The surface that this antibody Fv covers on TusB, a sulfurtransferase complex subunit from Gammaproteobacteria, is largely helical, with a patch of aromatic and aliphatic side chains bordered by serines and charged residues. All structures described here are models, and every effect on binding is a prediction drawn from them.

Target sequence: MQLHILNSSASLSRCQSSISDTDSIILIEDAVVLSTSILQKVSASIAVFALNDDLARRGINPPDRIKALSFSEFVDLCADHTQCLSW

Starting Fv: VH: QVQLQQSGPRLVRPSQTLSLTCAISGDSISSGVSILSWIRQSPSRGLEWLGRTYVNPIFKDDYAVSVKSRITVNPDTSRNQFTLQLNSVTPEDTALYYCARLKFTRTEEPTVKGYWGQGTLVTVSS VL: QSALTQPASVSGSPGQSITISCTGTSSNIGRFIYVSWYQQHPDKAPKVLLYEVNKRPSGVSSRFSGSKSGNTASLTISGLQAEDQADYHCSSLTDDNETVFGGGTKLTVL

Here is the predicted structure of the unmutated complex.
């Protein structure tokens, strides 16, 4: 299972064909704007996270299914996956 | 023992570039995930954060608005160090400069370790 | 003018608990969990005491604890000891992705 790290609003289109049903996604930087639409574009089995400071800076309240992580929790999330891919 | 050792000039003339180096010993700069920062301290302004960088390029560098046009912070993994360059200095840039590392790992308890260099007093004067 | 407001000084006796406040705005402490506290002894570099409001890095005593409410963060030192006499600084992330510091608080142990 892999963690997909998206850092721009364009990142999803670059990785979408590479995401399997056991994978996770984290939104950082400008990609947090995708929190309003991404759940309609990926399988419901895929866990979706977002970095807390990036959400807060942009005034985004994510849907309940998207977990807001601190930086330290993001590091733990990376350690819980076999591989992390940046897009 | 992990240490941050600073080096650089103590006197810089106005309009020149201030360059400081922070060398890490006892650990790799690439170990874990690190926030690498430069902070300065003066009697009149207290502690002032200048900028941060990450070894992992997925995070963008951030700089204080007051110096953003003049500053660069660069990691150098091959030399296990990171640097500050501050262009076009004035006497207002006179301060005690610190480098700092906040390192995150999962497998150690606690998962976070903080380090600061010894400080470099830089005077900007003719 | 510091971006975050701290009292200039506080004092306490050994064994007591003291609290140092750090007040910002809705654009920094009120918005972000990235609030840190630092201890600085005379002629020494600062040392990180807390990060993310209330988390302690390796080697920091559990006598140091943190919290925030609204725009104000607090550092509490319990079981005050003579070696706690130092300057204490707070910091917070801002909307501009900067880190800003308070003016510092001198703690005197009586």

Numbering is sequential along each chain. Antibody residues are labelled heavy or light, and unlabelled residues belong to TusB. Each candidate is built on and compared with the reference, the best design so far, which is initially the starting Fv.

Heavy F104V, in CDR-H3, is predicted to be strongly deleterious. In the reference, heavy Phe104 lies against Phe71, Ser72 and Val75, whereas the valine candidate has no reliably modelled binding mode. A small branched side chain probably cannot span the helical surface that the ring covers.

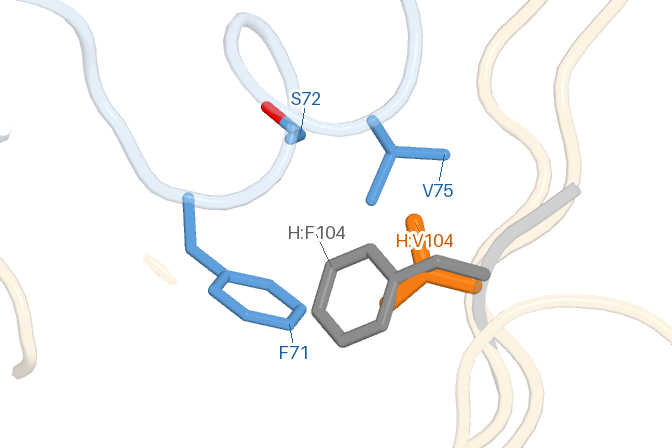
Heavy F104V beside Phe71, Ser72 and Val75, with the old side chain gray, the new one orange and target residues blue. These views use one predicted model apiece and draw its polar contacts as dashes; the text follows the consensus of the predictions, so the two can differ.

Heavy F104I also comes out far behind in the prediction, again without a dependable placement on TusB. Isoleucine is larger than valine and thoroughly hydrophobic, which suggests that the contact with Phe71 and Val75 depends on the reach or flat face of a ring. Heavy Phe104 is retained.

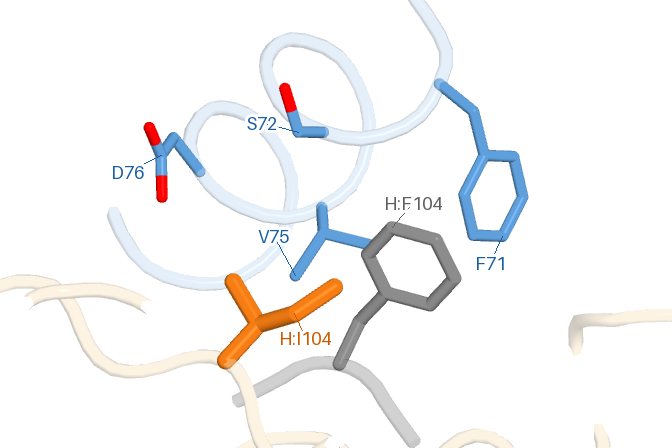
Heavy F104I with target Phe71, Ser72, Val75 and Asp76.

Light I33Q, in CDR-L1, is predicted to be neutral. Packing against Ser70 gives way to a backbone hydrogen bond with Asp53. Elsewhere, hydrogen bonds appear from the heavy Ile58 backbone to Asn7 and from light Glu52 to the Phe71 backbone, while light Tyr34 loses its own bond to that backbone and its packing against Asp53. These changes may offset one another, and the reference stands.

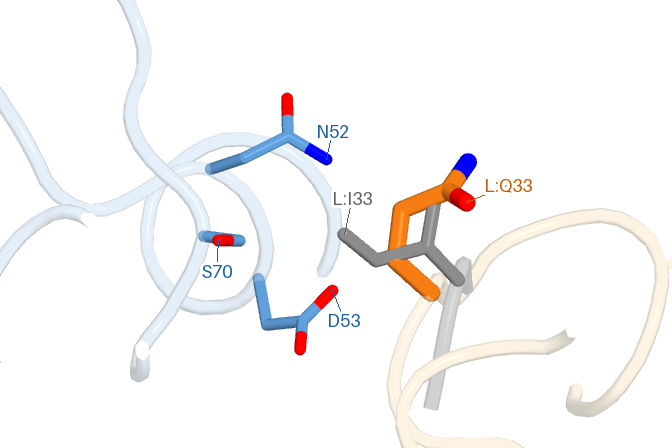
Light I33Q with target Asn52, Asp53 and Ser70.

At the neighbouring position, light F32Y comes out level in the prediction and is not adopted. Either ring rests on Asp53, Ala56 and Arg57, and light Ile33 picks up a contact with Asn52. The added hydroxyl appears to be accommodated without finding a hydrogen-bonding partner on the target.

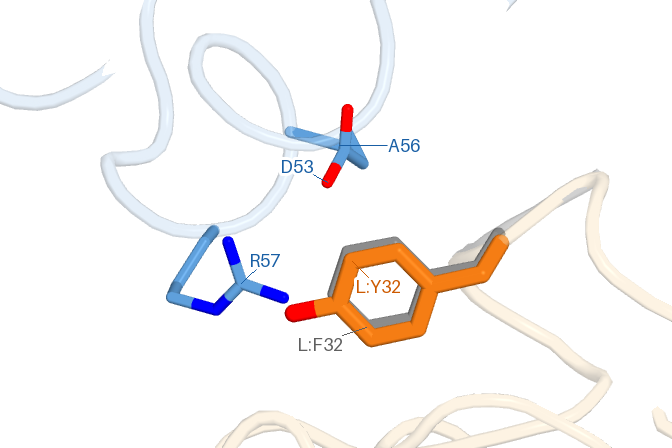
Light F32Y with target Asp53, Ala56 and Arg57.

The candidate combining heavy V33A and heavy R106P is expected to be a much weaker binder. In the reference, heavy Val33 of CDR-H1 touches Phe71 and Val75, while heavy Arg106 of CDR-H3 lies along Asp76 and Ala79 and forms salt bridges with Asp76 and Asp80. No convincing complex emerges for the pair. Alanine offers less hydrophobic surface, and proline removes the charge and constrains the loop, so either could be responsible.

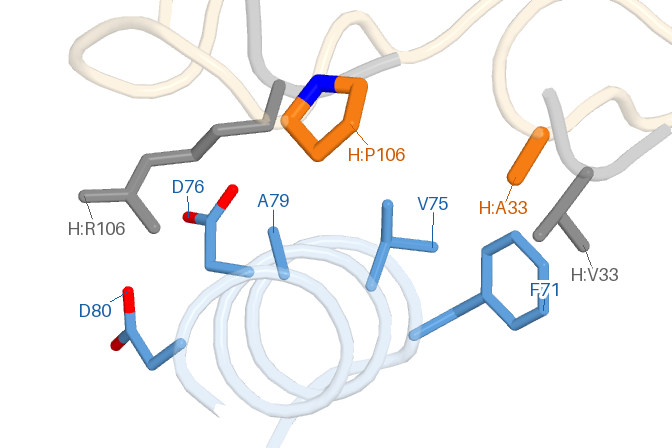
Heavy V33A and heavy R106P with target Phe71, Val75, Asp76, Ala79 and Asp80.

Light F32L with light L93I is predicted to be highly deleterious, leaving the orientation of the Fv uncertain. The first substitution removes the ring that covers Asp53, Ala56 and Arg57. The second alters the branching of a CDR-L3 residue that only grazes Asp53 and Arg57. Since tyrosine is tolerated at light position 32, a need for aromaticity is plausible, but the two effects are not separated.

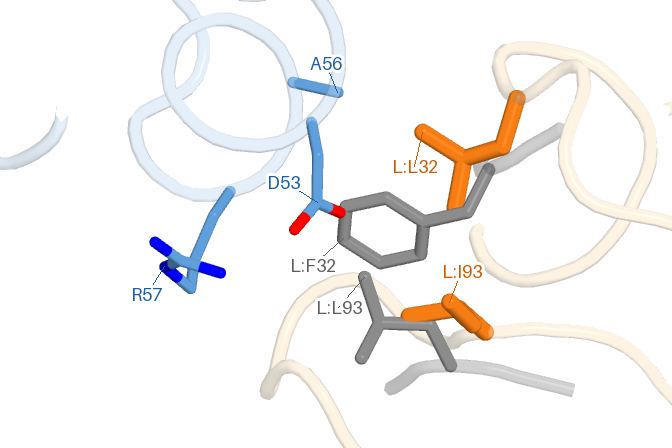
Light F32L and light L93I with target Asp53, Ala56 and Arg57.

Pairing heavy F59G with light L93T puts the candidate far behind in the prediction. Heavy Phe59 of CDR-H2 sits against Ile28, Phe71 and Phe74 in the reference, and the candidate cannot be placed with confidence. Glycine would vacate this hydrophobic site and could loosen the loop, although the smaller, polar threonine in the light chain may also contribute.

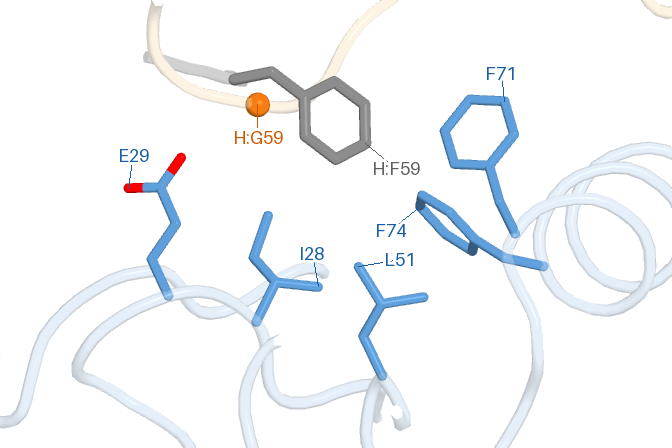
Heavy F59G with target Ile28, Glu29, Leu51, Phe71 and Phe74.

Light R31V together with light E52Q is expected to give a far weaker binder. Light Arg31 of CDR-L1 contacts Ala56, and light Glu52 of CDR-L2 hydrogen-bonds to Ser70 and Ser72, including the Ser72 backbone. The substituted Fv has no well-defined position on the target. Glutamine may be a poorer acceptor for these groups than a carboxylate, but the loss of the arginine cannot be discounted.

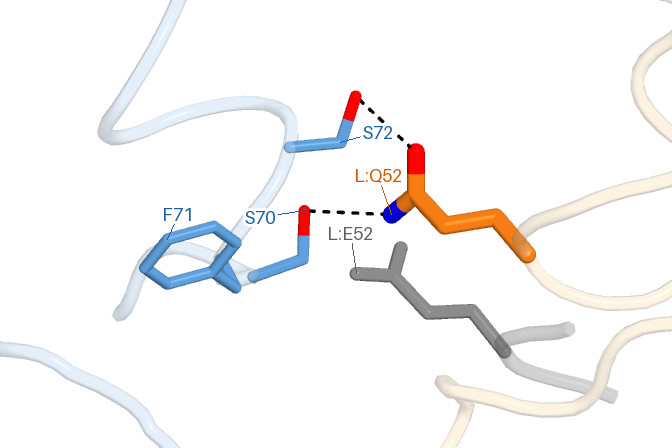
Light E52Q with target Ser70, Phe71 and Ser72.

A large deleterious effect is predicted for heavy R106Y with light Y34K, and no trustworthy interface is obtained. Tyrosine at heavy position 106 cannot form the salt bridges to Asp76 and Asp80. In CDR-L1, lysine replaces a ring that contacts Asp53 and Phe71 and hydrogen-bonds to the Phe71 backbone. The penalty could reflect the charge removed at one site, the lysine introduced at the other, or both.

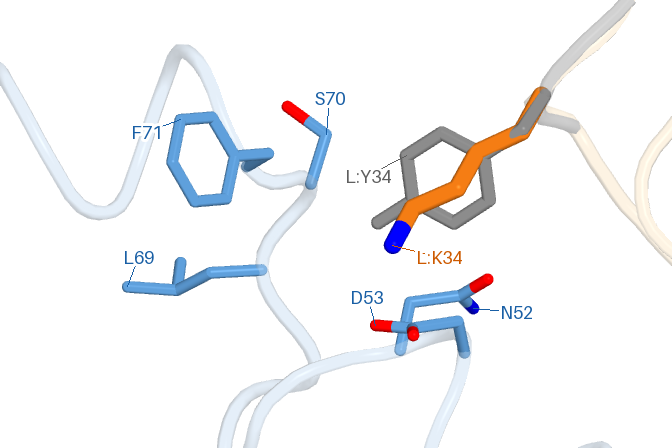
Light Y34K, laid onto the earlier design's pose, with target Asn52, Asp53, Leu69, Ser70 and Phe71.

Heavy F59W plus heavy F104N comes out far behind in the prediction, with no credible bound arrangement. Both original rings adjoin Phe71. Tryptophan may crowd the site by Ile28 and Phe74, while asparagine is short and polar for the surface around Val75. The earlier results at heavy position 104 suggest that losing this ring could suffice, so the effect of tryptophan remains unknown.

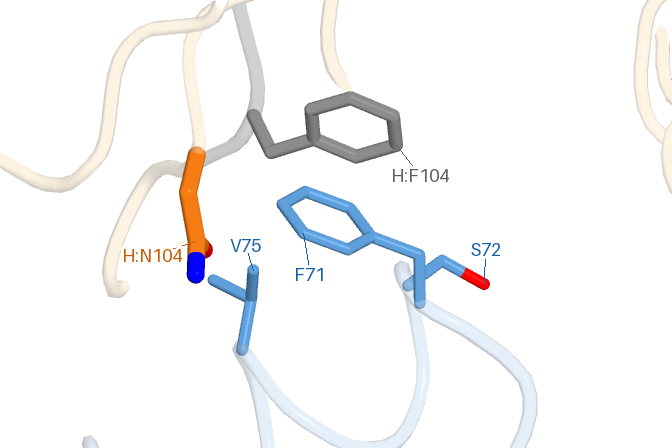
Heavy F104N, laid onto the earlier design's pose, with target Phe71, Ser72 and Val75.

Heavy I58V, in CDR-H2, is predicted to be neutral. Isoleucine nestles against Ile5 and Ile28, whereas the shorter valine only brushes these residues and Ser86; light Ile33 also gains a contact with Asn52. Close packing at heavy position 58 therefore seems to contribute little. The starting Fv remains the reference.

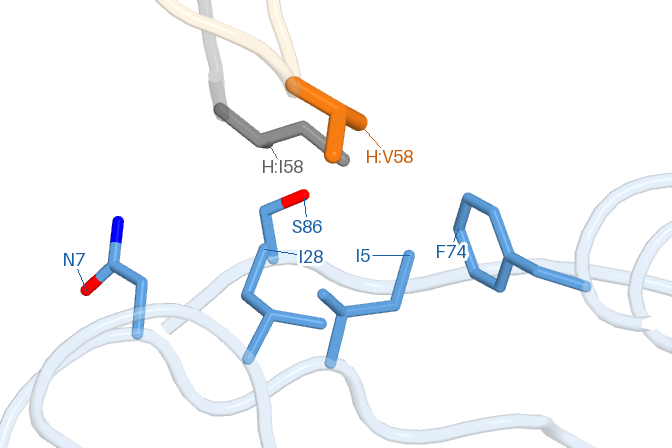
Heavy I58V with target Ile5, Asn7, Ile28, Phe74 and Ser86.

In the same loop, heavy P57I is predicted to be beneficial. Proline makes no persistent contact with TusB, but isoleucine reaches Phe71 and Phe74, and light Glu52 gains packing against Ser72. The benefit plausibly comes from burying more of the aromatic patch, perhaps helped by a less constrained backbone. This candidate becomes the reference.

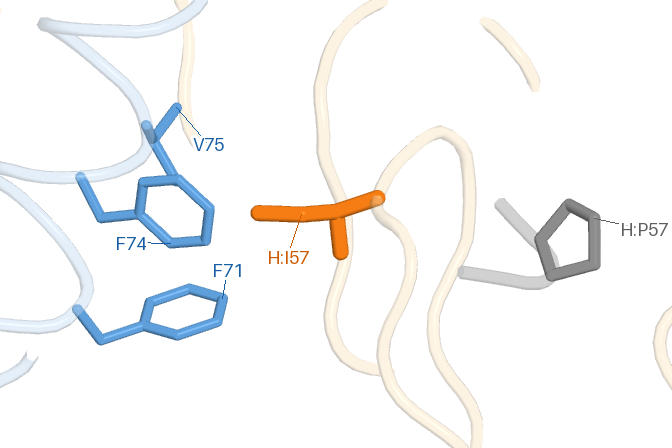
Heavy P57I, with the old binder laid onto the new pose, beside target Phe71, Phe74 and Val75.

With light E52Y and light N97Q, the Fv is expected to be a much weaker binder. In the reference, light Glu52 hydrogen-bonds to Ser70 and Ser72, and light Asn97 of CDR-L3 to Arg57. The candidate yields no reliable complex and is set aside. A bulky ring may not fit the serine site, and a longer amide may be misaligned with Arg57, but neither effect is isolated.

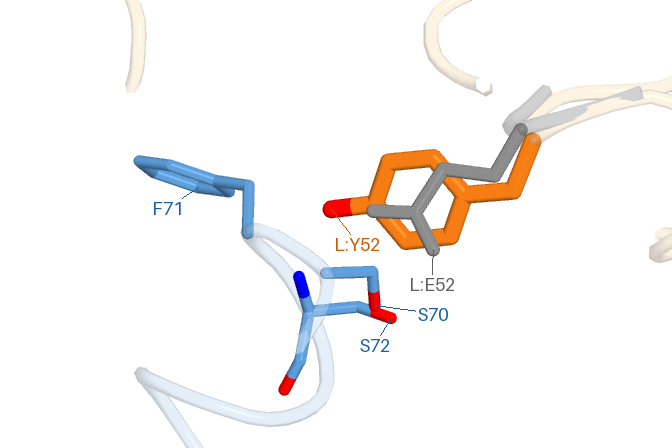
Light E52Y, laid onto the earlier design's pose, with target Ser70, Phe71 and Ser72.

Heavy R106K with heavy P110L, both in CDR-H3, comes out far ahead in the prediction. In the model of the current reference, heavy Arg106 contacts only Ala79 and heavy Pro110 has no consistent partner. Lysine lies along Asp76 and Ala79 and restores the salt bridges to Asp76 and Asp80, while leucine adds packing against Ser72 and Asp76. Charge pairing, added surface and a change in loop geometry may all contribute. Both substitutions enter the reference.

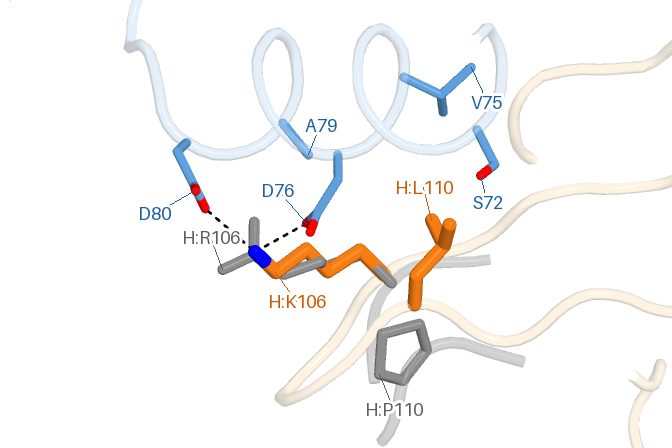
Heavy R106K and heavy P110L with target Ser72, Val75, Asp76, Ala79 and Asp80.

Heavy K106R with light Y34D is predicted to be beneficial and is carried forward. The returning arginine keeps the salt bridges and the Ala79 contact, and hydrogen-bonds to the Asp76 backbone. Light Asp34 exchanges the tyrosine's packing and hydrogen bonds with Asp53 and Phe71 for a backbone hydrogen bond to Asp53. Heavy Phe59 shifts from Phe71 to Ile28 and Glu29, and the heavy Lys60 backbone bonds to Glu29. Meanwhile, heavy Leu110 loses contact with Asp76, and light Lys55 loses a salt bridge to Glu73. These mixed changes do not clearly explain the gain, though the result suggests that lysine is not essential at heavy position 106.

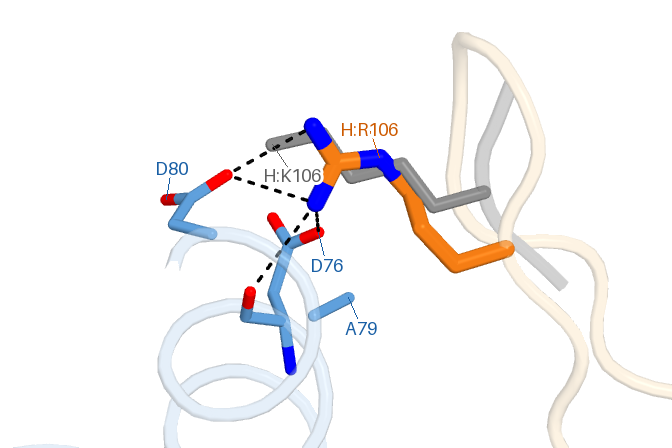
Heavy K106R with target Asp76, Ala79 and Asp80.

This candidate is the best of the series and is expected to be a much stronger binder than the starting Fv. It differs from the start by heavy P57I, heavy P110L and light Y34D.

Final Fv: VH: QVQLQQSGPRLVRPSQTLSLTCAISGDSISSGVSILSWIRQSPSRGLEWLGRTYVNIIFKDDYAVSVKSRITVNPDTSRNQFTLQLNSVTPEDTALYYCARLKFTRTEELTVKGYWGQGTLVTVSS VL: QSALTQPASVSGSPGQSITISCTGTSSNIGRFIDVSWYQQHPDKAPKVLLYEVNKRPSGVSSRFSGSKSGNTASLTISGLQAEDQADYHCSSLTDDNETVFGGGTKLTVL

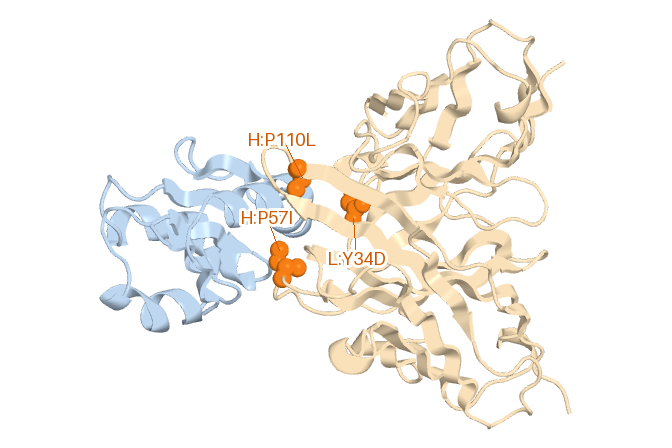
The whole final complex, with TusB pale blue, the Fv pale orange and side chains that differ from the start as orange spheres.

Overall, the predictions favor hydrophobic coverage of Phe71, Phe74, Val75 and nearby Ile28. Single substitutions give the clearest support to phenylalanine at heavy position 104 and isoleucine at heavy position 57, with heavy Val33, Ile35, Tyr54 and Phe59 completing the cover. Paired substitutions point less directly to arginine or lysine at heavy position 106 facing Asp76 and Asp80, and to leucine at heavy position 110 beside Ser72.

On the light chain, the favored designs keep light Glu52 at Ser70 and Ser72, an aromatic ring at light position 32, and light Asn97 bonded to Arg57. Light position 34 can carry aspartate instead of a ring, while light position 33 tolerates glutamine and heavy position 58 tolerates valine. The predictions argue against branched aliphatic residues at heavy position 104. On the evidence of pairs alone, they also disfavor removing the charge at heavy position 106, stripping the ring from heavy Phe59 or light Phe32, replacing light Glu52, or placing lysine at light position 34.